Student: How can a small helical binder cover a site where exposed hydrophobic side chains lie among acidic ones? The target is a Bacteroidota dTTP/UTP pyrophosphatase, and the minibinder has 66 residues.

Target: MDKIILASASPRRKELLEGLGIDFEVIPSNIDEAFPLELLPAKVPEFLAELKAESLKTLYPDRTIISADTIVLIGNEILNKPAKKSEATEMLQKLSGKMHLVITGVCIFKNGGKHLFSETTEVYFKHLDNKEIEYYVEKFKPYDKAGAYGVQEWIGYIAVEKIIGSFYNVMGLPVNKVYEILNKF

Starting binder: MTLEEKFKKMLKEYAKEYEETGDSKILANMLKAAQEFIKENGVKKDKKKRQKFTYILFMQLKEFNQ

Predicted starting complex, target first:
Amino acid sequence: MDKIILASASPRRKELLEGLGIDFEVIPSNIDEAFPLELLPAKVPEFLAELKAESLKTLYPDRTIISADTIVLIGNEILNKPAKKSEATEMLQKLSGKMHLVITGVCIFKNGGKHLFSETTEVYFKHLDNKEIEYYVEKFKPYDKAGAYGVQEWIGYIAVEKIIGSFYNVMGLPVNKVYEILNKF
Amino acid sequence: MTLEEKFKKMLKEYAKEYEETGDSKILANMLKAAQEFIKENGVKKDKKKRQKFTYILFMQLKEFNQ
Repeated sequence: MDKIILASASPRRKELLEGLGIDFEVIPSNIDEAFPLELLPAKVPEFLAELKAESLKTLYPDRTIISADTIVLIGNEILNKPAKKSEATEMLQKLSGKMHLVITGVCIFKNGGKHLFSETTEVYFKHLDNKEIEYYVEKFKPYDKAGAYGVQEWIGYIAVEKIIGSFYNVMGLPVNKVYEILNKF
Repeated sequence: MTLEEKFKKMLKEYAKEYEETGDSKILANMLKAAQEFIKENGVKKDKKKRQKFTYILFMQLKEFNQ
């Protein structure tokens, strides 16, 4: 049986999937990650996960494929990966002292079946002062992370007051549900 | 033809060849050609075109992978 494909370059998703003790290889999708304007923000991660999985299914039709896409949603605003320091700072200022949603869409192709779902986790941040934000952005450079943060990093230690839902979903992959699909189908 | 019409025509030509041969390499070549088309024709520079062309490609991929 060929190795499972993880369709993500995310080091955190790699670490999470390694934690399941399964044999896999990383083959990221290179497809342009655009989505229709009319999609409700909460539906975007599921759409993008499906898009990425479908593109790899075309290349590797007989492989088990796991793709995922994660957004940070505050109110109705999607916080993407910041391109520069000022954007990262602005995102963290928006999250400061508020609840936001982390939504991960997952698409898995296995044994001729397609499994498509999303998982939502509520994350509650304390108020962050400007010194804390500046320190985090300068030291951790969170430009590869939706919402300009990684929950596993220093900012998660000092800012997260409450999580309702899967912690690992916030890291980028709801591994409990991935595990069930991989063992059941 | 418009850029969108050229893109759809290219995808349909690959689809026809795949239907005739069943060769999965044709689908891989289609995906590669679609990505190159989007890159080379300035589609990535226009948000509405990116969304439209990505959606067209997505629907074609889903059809093939059924």

Tutor: It has to bury the greasy surface while leaving the charges water or polar partners. Here the binder lays its third helix against a target loop and helix, with its second helix alongside. All the structures and outcomes we discuss are computed, and none has been tested experimentally.

Student: How well does the binder bind after L31I/N65E?

Tutor: Far less well, by prediction. Binder Leu31 originally rests on target Ser55 and Leu59, while binder Asn65 hydrogen-bonds to target Glu54 and Thr58 and leans on Lys57. The variant has no reliable placement. Glutamate may be repelled by Glu54, but the branched isoleucine could share the blame. The starting design remains our reference, the best so far.

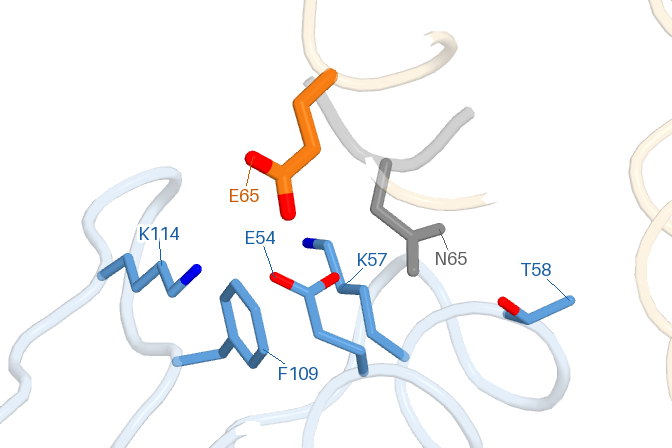
N65E is laid onto the earlier pose near target Glu54, Lys57 and Thr58, with the old side chain gray, the new one orange and target residues blue. Here and below, any dashes link polar atoms that lie close in one sampled model; only those that persist from model to model count as bonds in the text.

Student: Should I prioritize L61M?

Tutor: Yes, predicted binding rises sharply. Leucine at this third-helix position touches target Glu54, Ser55 and Thr58. Methionine gives up Thr58 and reaches Ile31 in the target loop, while binder Phe58 gains contact with Glu54. The longer, flexible chain probably fits better between loop and helix. This becomes the reference.

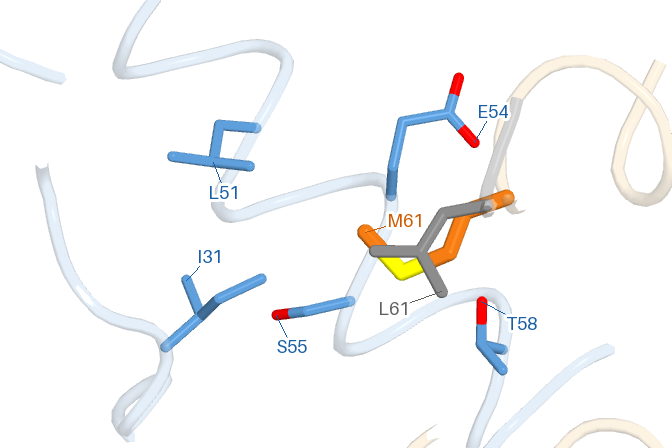
L61M is shown with target Ile31, Leu51, Glu54, Ser55 and Thr58.

Student: Is A28P/N65H likely to strengthen binding?

Tutor: No, it is predicted to weaken it greatly, leaving no dependable pose. Binder Ala28 only grazes target Thr58 and Leu59, but proline could distort the second helix. Histidine may also be unable to reproduce Asn65's hydrogen bonds. This round cannot separate those effects.

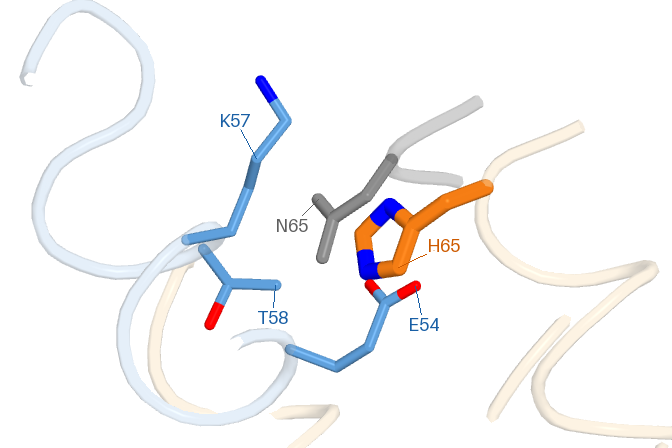
N65H is shown beside target Glu54, Lys57 and Thr58.

Student: True or false: K49L/Q51R binds less tightly than the reference.

Tutor: False, it is modelled to bind more tightly, and both third-helix substitutions carry forward. Binder position 49 makes no lasting contact either way. Binder Gln51 touches target Phe35 and Leu37 and hydrogen-bonds to the Phe35 backbone, whereas arginine here keeps only Leu37. The contacts don't explain the gain.

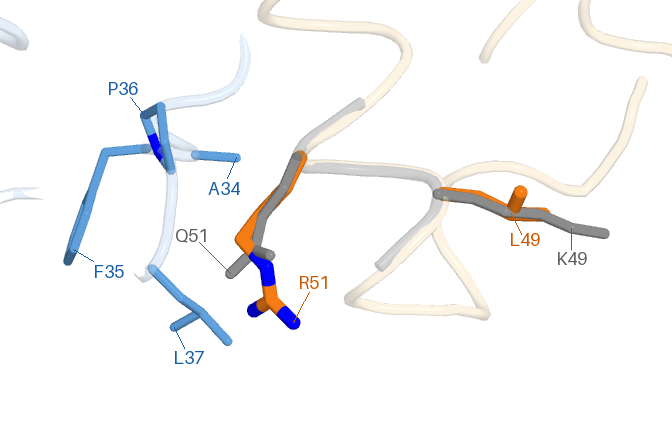
K49L/Q51R is shown with target Ala34, Phe35, Pro36 and Leu37.

Student: Is R50H expected to enhance or reduce affinity?

Tutor: It is expected to reduce it. Arg50, on the binder's third helix, forms a salt bridge with target Asp32. Histidine still touches and hydrogen-bonds to that aspartate, but is mostly uncharged. Binder Lys44 picks up a salt bridge to Asp32, apparently without making up the loss.

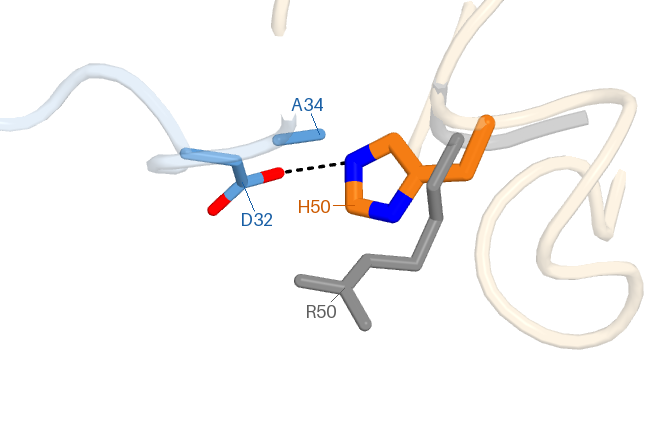
R50H is shown beside target Asp32 and Ala34.

Student: Which word fits binding with S24Q/K44L, stronger or weaker?

Tutor: Weaker, and by a wide predicted margin. In the binder's second helix, Ser24 just brushes target Pro61, and Lys44 target Asp32. Both replacements settle against those same partners, so added contact is no guarantee of improvement. Trading a positive charge for a hydrophobic group beside aspartate may be costly, though neither substitution is tested alone.

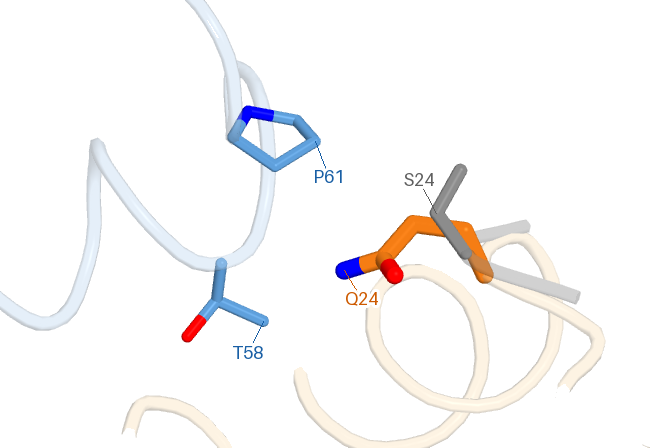
S24Q is shown near target Thr58 and Pro61.

Student: How does the binder fare after D46N?

Tutor: Its predicted binding is about as before. Neither residue at this binder loop position holds a contact with the target. Elsewhere, binder Gln35 bonds to the target Asn30 backbone, and binder Ile38 and Arg50 settle against target Asp32, while binder Phe58 leaves target Glu54. The reference stays.

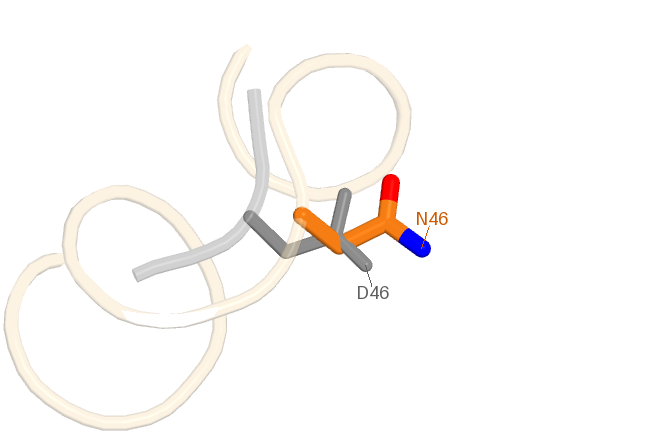
D46N is shown with no target residue close enough to draw.

Student: Does N65D deserve priority when I choose binders to make?

Tutor: No, computed binding falls steeply, and the binder's placement becomes uncertain. Aspartate has nearly asparagine's shape, but adds a negative charge and cannot donate a hydrogen bond from its side chain. I infer that target Glu54, including its backbone, and Thr58 suit the neutral amide.

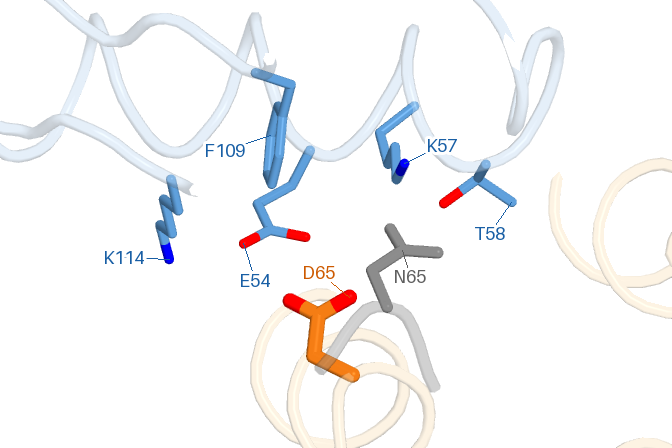
N65D is laid onto the earlier pose near target Glu54, Lys57 and Thr58.

Student: Is K16E/F64I likely to tighten binding?

Tutor: Yes, the prediction improves, and this pair joins the reference. Neither binder position, in the first and third helices respectively, steadily touches the target before or after. Elsewhere, binder Leu27 meets target Thr58, Gln35 bonds to the target Asn30 backbone, and Ile38 meets target Asp32. Binder Leu31 leaves target Ser55, and Phe58 leaves target Glu54. The helices may be seated differently, but I cannot credit either substitution alone.

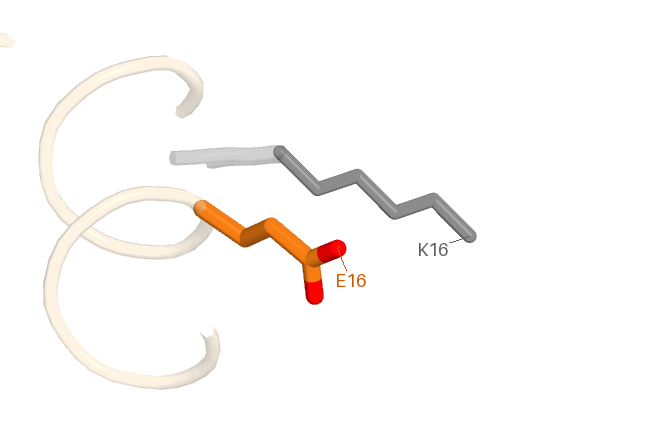
K16E is shown with no target residue within drawing range.

Student: True or false: K6E/D46T loosens binding relative to the reference.

Tutor: False, predicted binding is roughly equal. These binder positions, in the first helix and a loop, make no persistent target contact in either version, which fits the neutral result. The pair is not kept.

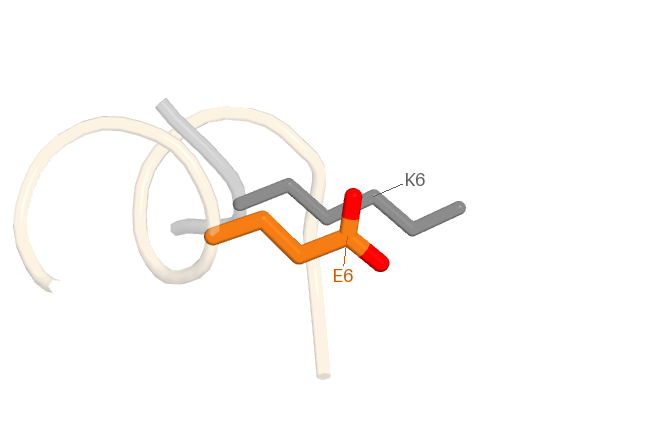
K6E is shown with no target residue near enough to include.

Student: Should I expect I38N/F58N to raise or lower affinity?

Tutor: Expect much lower affinity, with no trustworthy pose. In the reference, binder Ile38 lies against target Asp32, and binder Phe58 covers target Phe47, Glu50 and Leu51. A small polar asparagine probably covers that largely hydrophobic patch poorly, although losing Ile38 may matter too.

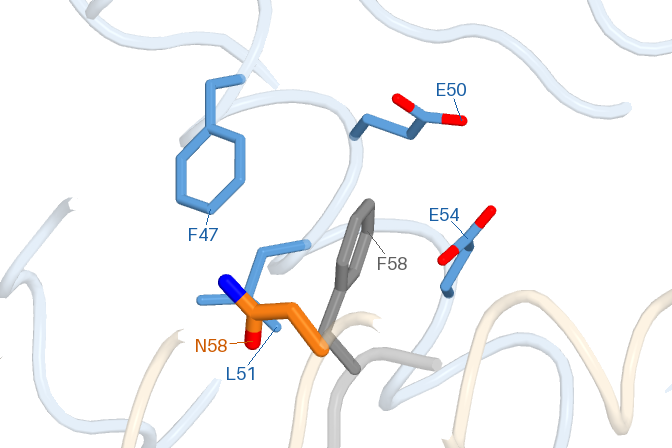
F58N is shown with target Phe47, Glu50, Leu51 and Glu54.

Student: Stronger or weaker with Q35H/R50E?

Tutor: Much weaker, in the prediction. Binder Gln35's bond to the target Asn30 backbone disappears, and histidine merely skims target Asp32. Binder Glu50 still touches target Ala34, but puts a negative charge by Asp32, where arginine makes a salt bridge. Binder Lys44 pairs with that aspartate as binder Ile38 and Thr54 lose hold of it. Repulsion plausibly contributes, alongside the lost hydrogen bonds.

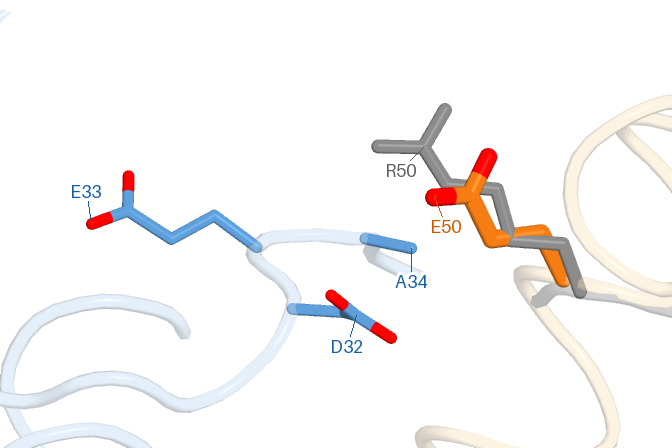
R50E is shown beside target Asp32, Glu33 and Ala34.

Student: How well does it bind after A28D?

Tutor: Far less well, as modelled. Binder Ala28 scarcely reaches target Leu59, whereas aspartate presses against it. A carboxylate beside leucine probably sheds water without gaining a polar partner, and aspartate is also less suited to a helix.

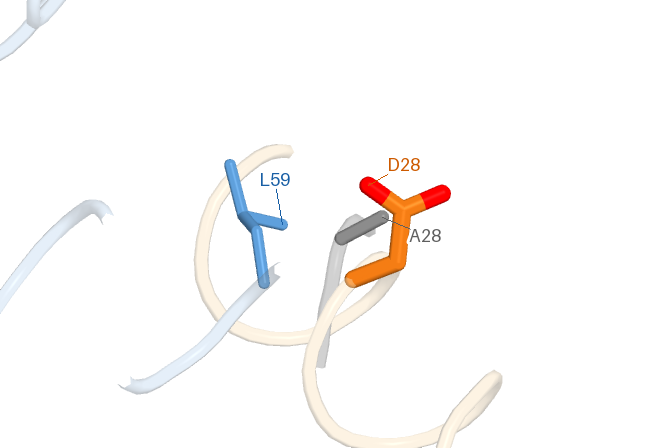
A28D is shown next to target Leu59.

Student: Would you put L57F high on the list to make?

Tutor: No, predicted binding drops greatly. Both residues at this third-helix position contact target Ile31. With the ring present, binder Phe58 gains target Glu54, but binder Gln35 loses its bond to the target Asn30 backbone. The extra bulk may shift the binder against the loop.

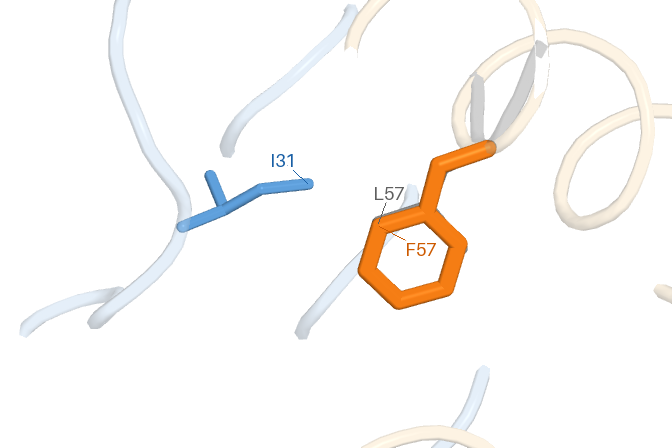
L57F is shown next to target Ile31.

Student: Is I38W/R51I likely to improve binding?

Tutor: No, it is predicted to weaken it. Binder Trp38 touches target Asp32, as isoleucine does. In the current reference, binder Arg51 does hydrogen-bond to the target Phe35 backbone; Ile51 rests on Phe35 and Leu37 without that bond. Binder Gln35 also loses its bond to target Asn30, and binder Arg50 its packing against target Asp32 and Ala34. Either substitution could be responsible.

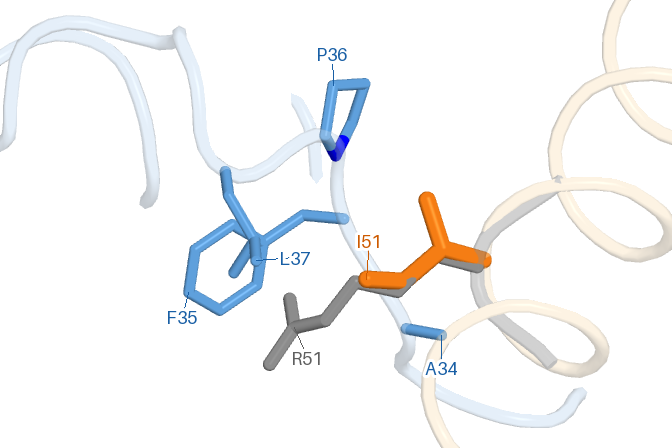
R51I is shown with target Ala34, Phe35, Pro36 and Leu37.

Student: True or false: N65S binds less tightly than the reference.

Tutor: True, far less tightly by prediction, and no convincing pose emerges. Serine is neutral and polar, so avoiding negative charge is not enough. It is probably too short to reproduce binder Asn65's bonds to target Glu54 and Thr58 and its contact with Lys57.

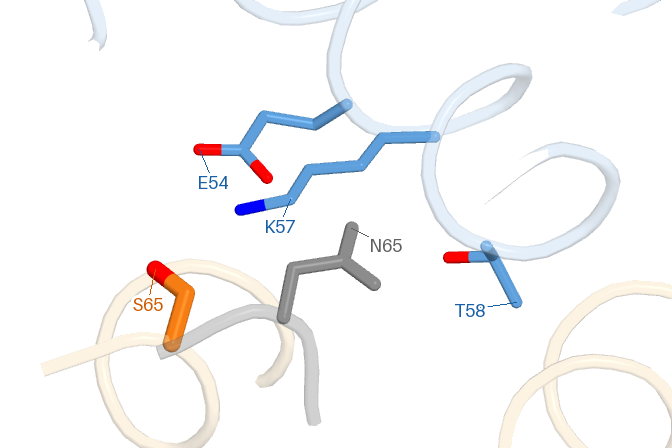
N65S is shown beside target Glu54, Lys57 and Thr58.

Student: Which design comes out best overall?

Tutor: The one carrying K16E/K49L/Q51R/L61M/F64I. It is predicted to bind far better than the start, with a confidently modelled interface.

Final binder: MTLEEKFKKMLKEYAEEYEETGDSKILANMLKAAQEFIKENGVKKDKKLRRKFTYILFMQMKEINQ

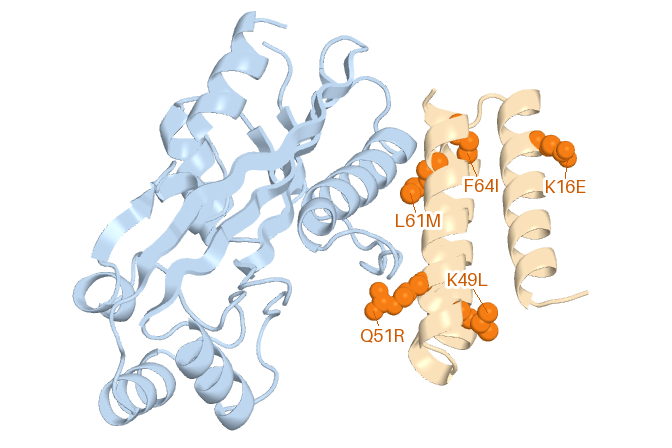
The whole final complex shows the target in pale blue and the binder in pale orange, with side chains that differ from the start as orange spheres.

Student: So what does this target want from a binder?

Tutor: The predictions favor a hydrophobic center of well-fitted side chains: binder Leu57 against target Ile31, flexible Met61 between target Ile31 and the target helix, and aromatic Tyr55 and Phe58 around target Phe47. Tyr55 is never varied, so its case rests on contacts alone.

Around that center, they favor specific polar partners: the amide of binder Asn65 for target Glu54 and Thr58, positive Arg50 for target Asp32, and, less certainly, binder Gln35 and Arg51 for the target loop's backbone. They argue against aspartate or serine at binder position 65, aspartate at 28, phenylalanine at 57 and losing the positive charge at 50. A small polar residue at binder position 58 also looks risky, though that evidence comes from a paired substitution.